# Reading a nanobody interface through its mutations

The starting design is a nanobody of 122 residues, positioned against a flavodoxin-like domain-containing protein from Entamoeba invadens IP1. The target sequence may cover just one domain of that protein.

Target sequence: MSFDDIKQIEQVDFDSTTNQKALIIYYSRNGHSEKIANDLHAAIPSDIVQIQEKDGMNRSSYTNYFTSFSESYLGYDYSSYLKTDNLANIAKYAALVFVGPVWCWDLCAPLKNACKEVLKTVKPTQHVFVALSLGGAGDKGSFEVLKQMFNGKAIVHDDYLSCVESAYASGALKEKFDSFVKRVLKAVEKW

Starting nanobody: QVQLVESGGGSVQPGESLRLSCQASGRIFVHLMMAWYRQAPGKQRELVARILFDGSTKYGDSAWGRFTISRDNTRNTVYLQMTSLNVEDTAVYYCNGIYADEDDPDRFYKYWGRGTQVTVSS

This is the structural model for those sequences.
């Protein structure tokens, strides 16, 4: 390691203005929600964490039909598979941005379980924003599930980003995307 | 697109039996649930019975012990065997199915049949 490398490392540790005020928390099975989360991360000064499930939870295409239906319609609970270590220390952020798919007309269970974990430490002064990836329908109901979970626990913004997959991929949602980004930036500006 | 067609309805006397059938046709998706609902005049549509992808069943209170749901997976057909029918069973019976898209596992569809009339009268 050269002398210049050592000084470069030391400088990275000094700047408290590099502490991010937004946290993006996302779940993605097939990459659509990950794309949205990464695009938001590029547009918003933020930290980003991926919601992950332990080995043994099968979210393959063939299996997830049955598993996600069982979670939404039958009340099956696979929350014990949630990895929680990267969901700690969320109280320091002004804004939490949840990103995930709609499954079976419902908020996908990995994201729902992550929200339950976040609720253990969230503060009422924190802002909550939601972006949803969907093939067709179910975004409003999915948002309402999340909003109800955070009722009285945080400042939930009603103007969630609804990303029908084809419309997002084509660029048709650029104005909605930019507007969503501005609302997040405004919330962290006042922190 | 799945089409659901009910058959087997009709008029019977109290105490008699009927067997309803619902055949799914068209583009075949991954089936998750098949169900029978009914709606009597002036009442809300109510669950009679449902059968899931794993074969498990559930019955509405009015059907328990008298009705049996079953599925023939090779024909994509669900049956409702109704016994000990009474006047309160008079209704239009609807087949309902929930399916997932084989090519897009995050996409789900719900279909209804047009219904079949069951009339129980002396």
């Amino acid at each position: 390691m050269s002398f210049d490398d050592i000084k470069q490392i030391e400088q990275v540790d000094f700047d408290s203005t590099t502490n991010q005020k937004a946290l993006i928390i996302y779940y993605s099975r097939n990459g659509h929600s990950e794309k949205i989360a990464n695009d938001l991360h590029a547009a918003i000064p933020s930290d980003i964490v991926q919601i992950q499930e332990k080995d043994g939870m099968n979210r393959s295409s063939y299996t997830n039909y049955f598993t996600s239906f069982s979670e939404s319609y039958l009340g099956y609970d696979y929350s014990s598979y949630l990895k929680t270590d990267n969901l700690a220390n969320i109280a320091k952020y002004a804004a939490l941005v949840f990103v995930g798919p709609v499954w079976c007309w419902d908020l996908c269970a990995p994201l729902k379980n992550a929200c339950k974990e976040v609720l253990k430490t969230v503060k009422p002064t924190q802002h909550v924003f939601v972006a949803l990836s969907l093939g067709g329908a179910g975004d409003k109901g999915s948002f309402e599930v999340l909003k109800q979970m955070f009722n009285g626990k945080a400042i939930v913004h009603d103007d969630y980003l609804s990303c029908v997959e084809s419309a997002y991929a084509s660029g048709a949602l650029k104005e909605k995307f930019d507007s969503f980004v501005k609302r997040v930036l405004k919330a962290v500006e006042k922190w | 697109q799945v089409q659901l067609v009910e058959s087997g309805g009709g008029s019977v006397q109290p105490g008699e039996s009927l067997r309803l059938s619902c055949q799914a046709s068209g583009r075949i998706f991954v089936h998750l649930m098949m169900a029978w609902y009914r709606q009597a005049p002036g009442k809300q549509r109510e669950l009679v019975a449902r059968i899931l992808f794993d074969g498990s069943t559930k019955y509405g209170d009015s059907a328990w012990g008298r009705f049996t749901i079953s599925r023939d997976n090779t024909r994509n057909t669900v049956y409702l065997q109704m016994t000990s029918l009474n006047v309160e069973d008079t209704a239009v019976y609807y087949c309902n199915g929930i399916y997932a898209d084989e090519d897009d596992p995050d996409r789900f569809y719900k279909y209804w049949g047009r219904g079949t009339q069951v009339t129980v009268s002396s």

Residues are numbered sequentially along each chain, without an antibody numbering scheme. Every structure and outcome described here is computed, and none is measured.

All three of the nanobody's binding loops reach the target. V30 and L32 in CDR1, with L52 and F53 in CDR2, cover a helical patch formed by the target's Y65, F66, F69 and L74. In CDR3, I98, F108 and K110 gather around target W105, while D106 forms a salt bridge with target R29.

Each step mutates the nanobody and compares the result with the baseline, the best design up to that point.

## 1. What do F53I and I98A do together?

The pair is predicted to be severely damaging. In the baseline, F53 of CDR2 rests on target F66 and F69, and I98 of CDR3 touches target F69, Y73 and W105. The variant cannot be placed reliably on the target. Both mutations shrink side chains around target F69, so lost hydrophobic contact is a likely cause, though neither can be blamed alone. The starting design remains the baseline.

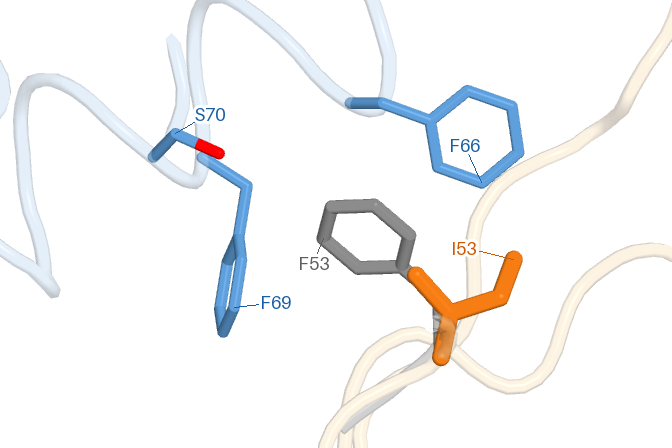
F53I, laid onto the earlier pose near target F66, F69 and S70, with the old side chain gray, the new one orange and target residues blue. Here and below, any dashes link polar atoms that lie close in one sampled model; only those that persist from model to model count as bonds in the text.

## 2. How does P105L fare in CDR3?

It outperforms the starting design in silico and becomes the baseline. The proline lies against target R29, S61 and Y65. Leucine keeps S61 and Y65 and adds a backbone hydrogen bond to the latter. In CDR1, F29 now reaches target Y62 and Y65, and V30 also meets Y62. Removing proline's ring frees the backbone, which may let the loops settle more fully on the target's tyrosines.

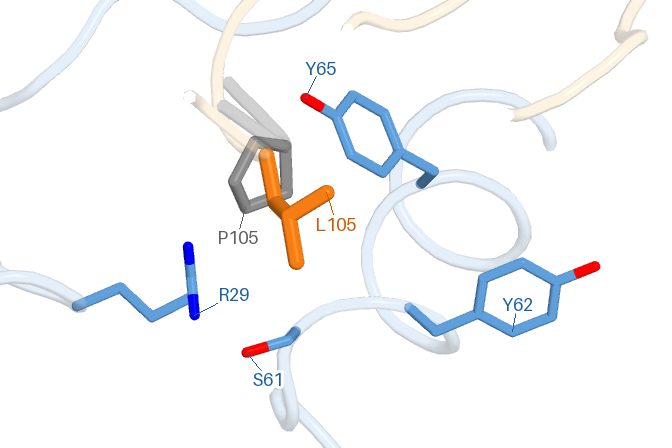
P105L beside target R29, S61, Y62 and Y65.

## 3. What happens with F53K?

This mutation is predicted to destabilize the complex greatly, and it is dropped. No dependable binding arrangement emerges. Lysine replaces a flat ring with a flexible, charged chain, and target F66 and F69 offer no opposite charge to make up for the lost ring contact.

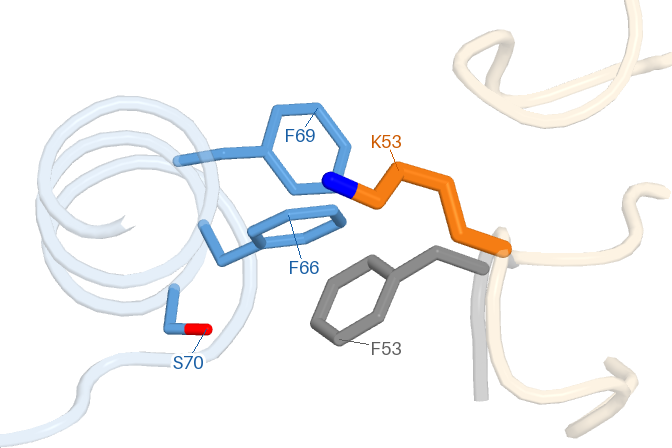
F53K, laid onto the earlier pose near target F66, F69 and S70.

## 4. What does V30I change in CDR1?

The variant underperforms in silico, so valine stays. Isoleucine touches the same target residues as valine, Y62, Y65 and F66, but the nanobody's neighboring F29 loses target Y62. The extra carbon finds no new partner and may nudge the loop out of position.

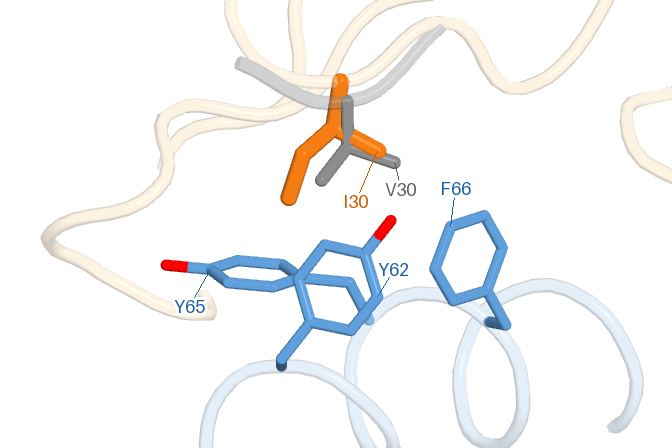
V30I among target Y62, Y65 and F66.

## 5. What is the effect of H31P?

It is predicted to be highly damaging and is not kept. H31 has no consistent contact with the target, yet the proline variant lacks a reliable pose, so direct contacts do not explain the result. One possibility is that proline constrains the CDR1 backbone between V30 and L32, both of which touch the target.

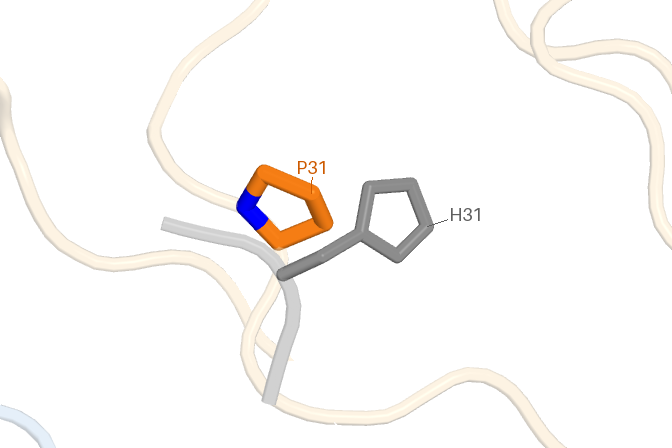
H31P, with no target residue close enough to be drawn.

## 6. How does H31P behave alongside L52V?

The pair underperforms the baseline in silico, though less severely than H31P alone, and is discarded. P31 makes no lasting target contact, and V52 in CDR2 retains leucine's contacts with target F69 and L74. The nanobody's M33 gains target F69, while V30 loses target Y65.

Proline at 31 therefore does not always prevent a pose. The shorter valine may give an altered CDR1 room to adjust, but L52V is not tested alone.

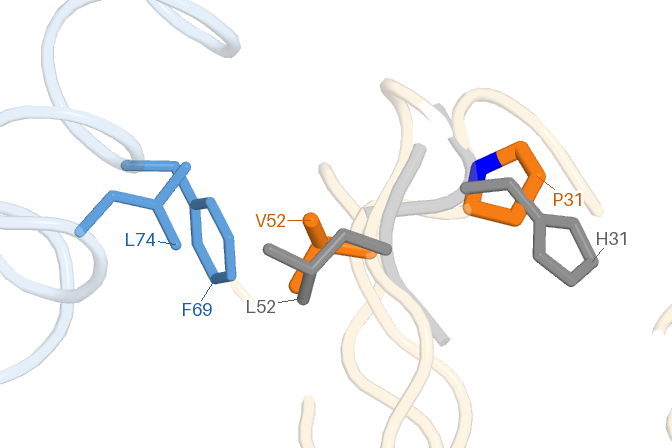
L52V and H31P, with target F69 and L74.

## 7. What follows from L32F?

A large destabilization of the complex is predicted, and leucine is retained. L32 in CDR1 sits against target F66 and F69, whereas the phenylalanine variant has no trustworthy placement. An aromatic ring might seem a natural partner for those residues, but it is bulkier and more rigid than leucine and may not fit the space.

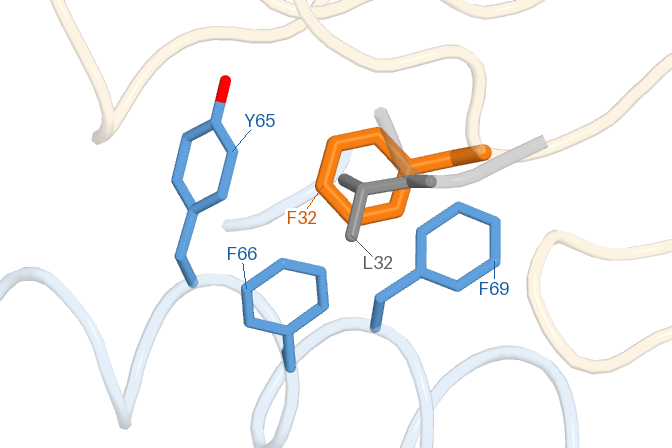
L32F near target Y65, F66 and F69.

## 8. What do A100G and D101E do in CDR3?

Together they are predicted to be strongly advantageous, and both join P105L in the baseline. Beforehand, A100 rests on target Y65 and D101 makes a backbone hydrogen bond to it. G100 and E101 only graze that tyrosine, and L105 loses its backbone hydrogen bond to it as well.

The gains lie further along the loop. D103 forms a hydrogen bond with target S61, and D104 makes both a salt bridge and a backbone hydrogen bond with target R29. Glycine's flexibility may help CDR3 take this shape, but the credit belongs to the pair.

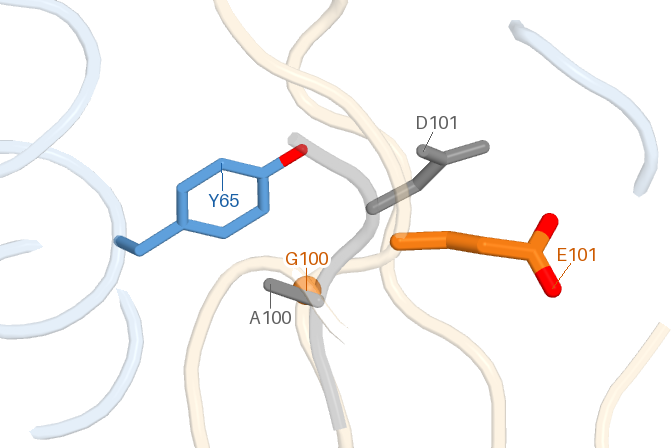
A100G and D101E beside target Y65.

## 9. How does V30I fare on this baseline?

It is again predicted to be damaging and is left out. Isoleucine preserves the contacts with target Y62, Y65 and F66. However, the nanobody's F29 loses target Y62 and Y65, and E102 loses a backbone hydrogen bond to target Y65. The disturbance of F29 in both backgrounds suggests that valine is the better size here.

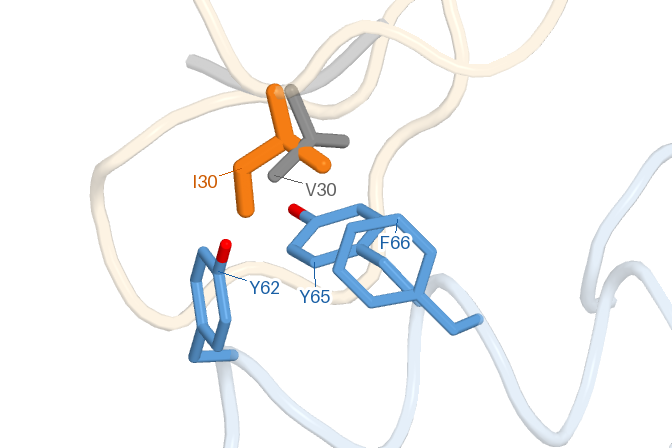
V30I on the updated baseline, among target Y62, Y65 and F66.

## 10. What does F53S do in CDR2?

The variant falls far short of the baseline in silico and is set aside. Its position on the target is uncertain. Serine is small and polar, so it probably leaves bare much of the surface of target F66 and F69 that phenylalanine covers.

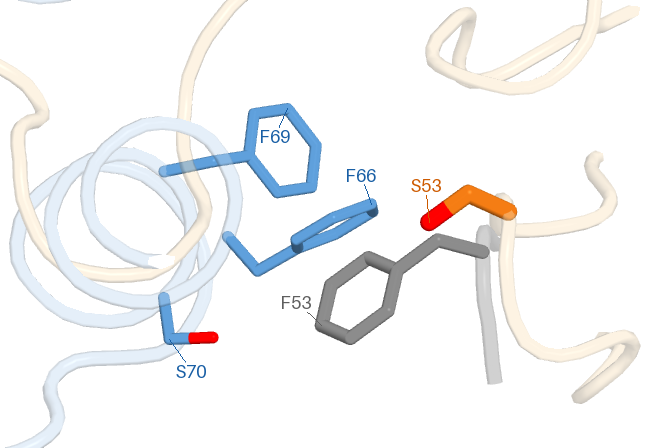
F53S, laid onto the earlier pose near target F66, F69 and S70.

## 11. What comes of combining I98W with D104E?

These CDR3 mutations are predicted to destabilize the complex substantially, and neither is kept. I98 touches target F69 and W105, while tryptophan touches target F69 and Y73. D104 has a salt bridge with target R29 and backbone hydrogen bonds to target R29, N30 and S61. Glutamate exchanges all of these for a backbone hydrogen bond to target Y65.

The nanobody's F108 also loses target W105, and R107 loses its backbone bond to target Y65. The larger side chains appear to rearrange the loop even though the charge is preserved, but their separate effects are unknown.

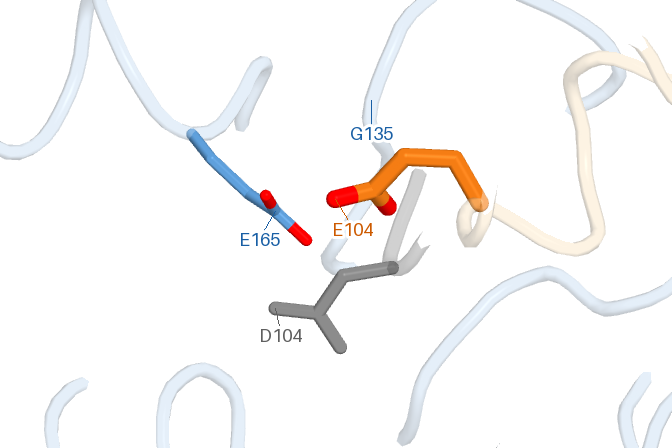
D104E near target G135 and E165, with the old binder laid onto the new pose.

## 12. How do L32K and L105F perform as a pair?

They underperform by a wide margin in silico, leaving the baseline unchanged. L32 in CDR1 is nestled against target Y65, F66 and F69, while L105 in CDR3 now only brushes target R29, N30, Y65 and E165. The variant yields no credible pose. Placing a charge in the aromatic patch is a plausible cause, although the added bulk at 105 could contribute.

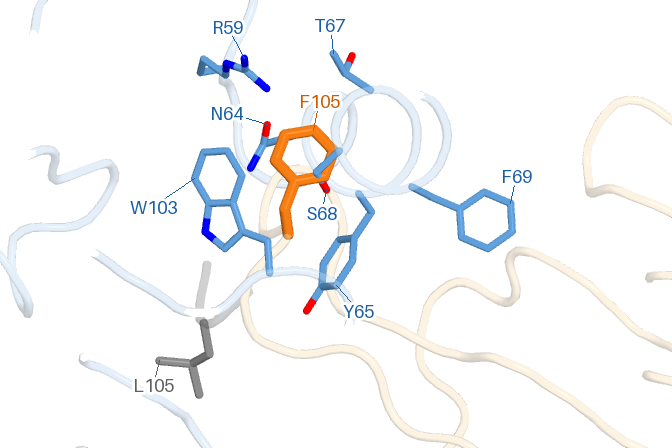
L105F, laid onto the earlier pose near target residues including Y65, F69 and W103.

## 13. What is the effect of R107P in CDR3?

The mutation is predicted to be very damaging, so arginine stays. R107 forms a salt bridge with target E165, lies against target G135 and makes a backbone hydrogen bond to target Y65. Proline, which has neither a charge nor a backbone NH, keeps only a faint contact with that tyrosine.

The effects spread along the loop. I98 loses target W105, D104 loses its backbone bond to target R29, and D103 now bonds to target S61 through its backbone. New contacts from F108 to target F69 and W105 apparently do not compensate.

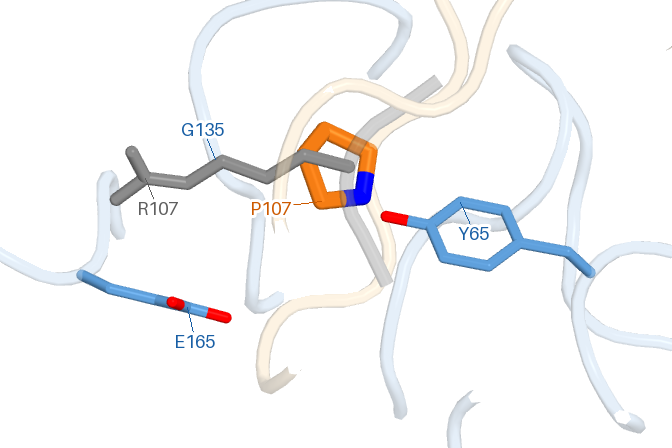
R107P near target Y65, G135 and E165.

## 14. What happens with Y109G?

It is predicted to stabilize the complex and is carried into the baseline. Tyrosine and glycine at this CDR3 position both make only marginal contact with target W105, so the contacts do not explain the gain. Glycine might ease the backbone between F108 and K110.

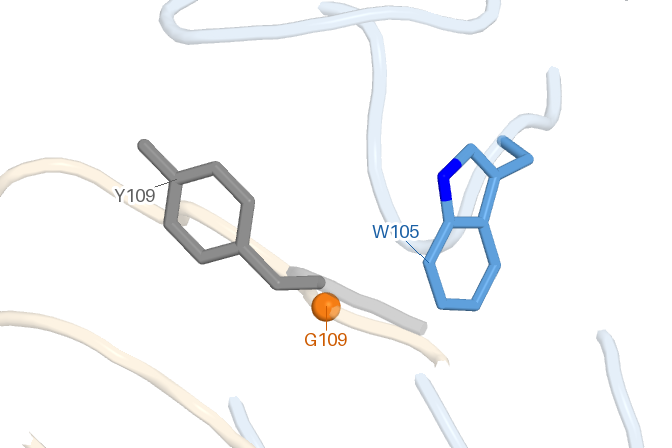
Y109G beside target W105.

## 15. How does F53N fare?

A heavy loss of stability is predicted for the complex, and phenylalanine is retained. The asparagine variant cannot be positioned with confidence. Its polar amide is probably a poor substitute for a ring against target F66 and F69, in line with the lysine and serine results.

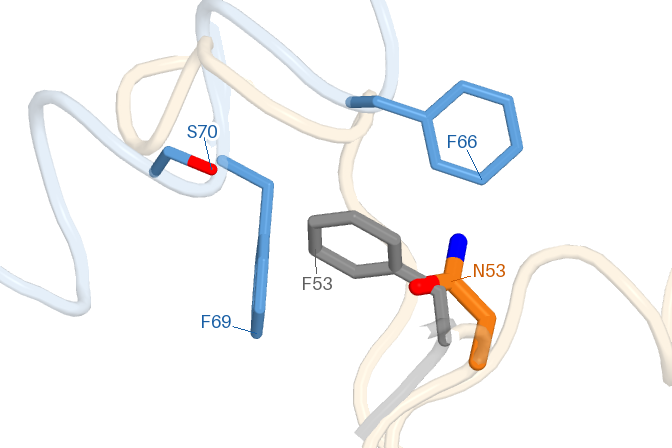
F53N, laid onto the earlier pose near target F66, F69 and S70.

## 16. What does G100L do in CDR3?

It underperforms sharply in silico and is not adopted. Leucine makes fuller contact with target Y65 than glycine does, but the whole pose shifts. D103 and L105 also gain contacts with that tyrosine, while V30 loses target Y62, L32 loses target Y65 and L52 loses target F69. The acidic D104 ends up near the equally acidic target E165. A bulky side chain at 100 seems to buy local contact at the expense of the wider interface.

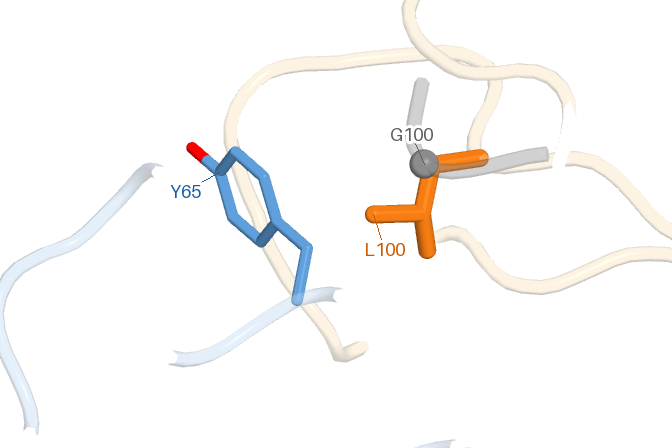
G100L beside target Y65.

## 17. What follows from E101R?

This charge reversal in CDR3 is predicted to be damaging, so glutamate stays. Both side chains only skim target Y65. With arginine, D104 loses its backbone hydrogen bond to target R29, and D106 loses one to target Y65. Position 101 may therefore matter mainly through its influence on the shape of the loop.

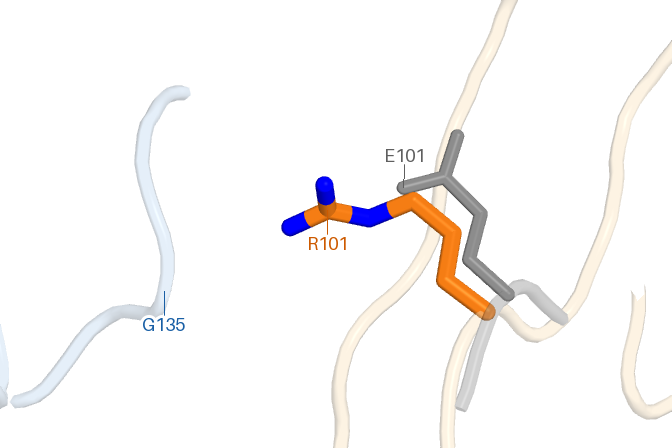
E101R near target G135.

## The resulting design

The best design comes from step 14 and carries A100G, D101E, P105L and Y109G, all in CDR3. It far outperforms the starting nanobody in silico, and its interface is predicted with confidence.

Final nanobody: QVQLVESGGGSVQPGESLRLSCQASGRIFVHLMMAWYRQAPGKQRELVARILFDGSTKYGDSAWGRFTISRDNTRNTVYLQMTSLNVEDTAVYYCNGIYGEEDDLDRFGKYWGRGTQVTVSS

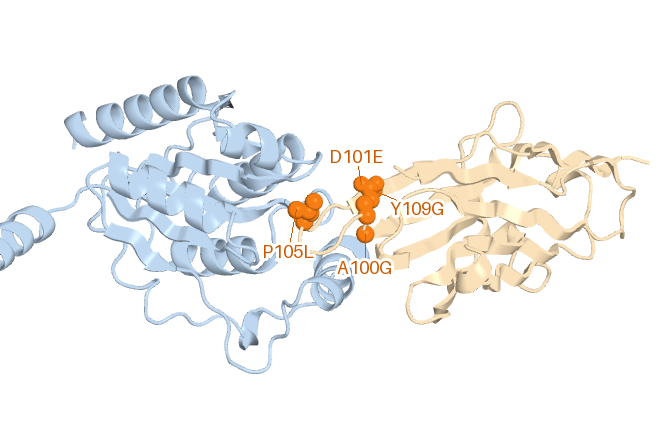
The final complex, with the target pale blue, the nanobody pale orange and the side chains that differ from the start shown as orange spheres.

## What this target wants from a binder

The predictions favor closely fitted hydrophobic side chains over the target's helical patch of Y62, Y65, F66, F69, Y73 and L74. The nanobody supplies F29, V30, L32, L52, F53 and I98. Phenylalanine is preferred at 53 over every polar or charged replacement tried, valine at 30 over isoleucine, and leucine at 32 over phenylalanine. Nearby, F108 covers target Y65, W103, C104 and W105, and K110 also rests on W105.

At the polar part of the site, the predictions favor an acidic CDR3. D104 and D106 pair with target R29, D103 bonds to target S61, and the backbones of E102, D106 and R107 bond to target Y65. Glycine at 100 together with glutamate at 101, leucine at 105 and glycine at 109 seem to help by letting the loop present these groups well.

The predictions argue against proline at 31 or 107, bulk at 100, arginine at 101, and enlarging 98 and 104 together. They favor judging each mutation by the whole interface, since a side chain can keep or improve its own contacts while its neighbors lose theirs.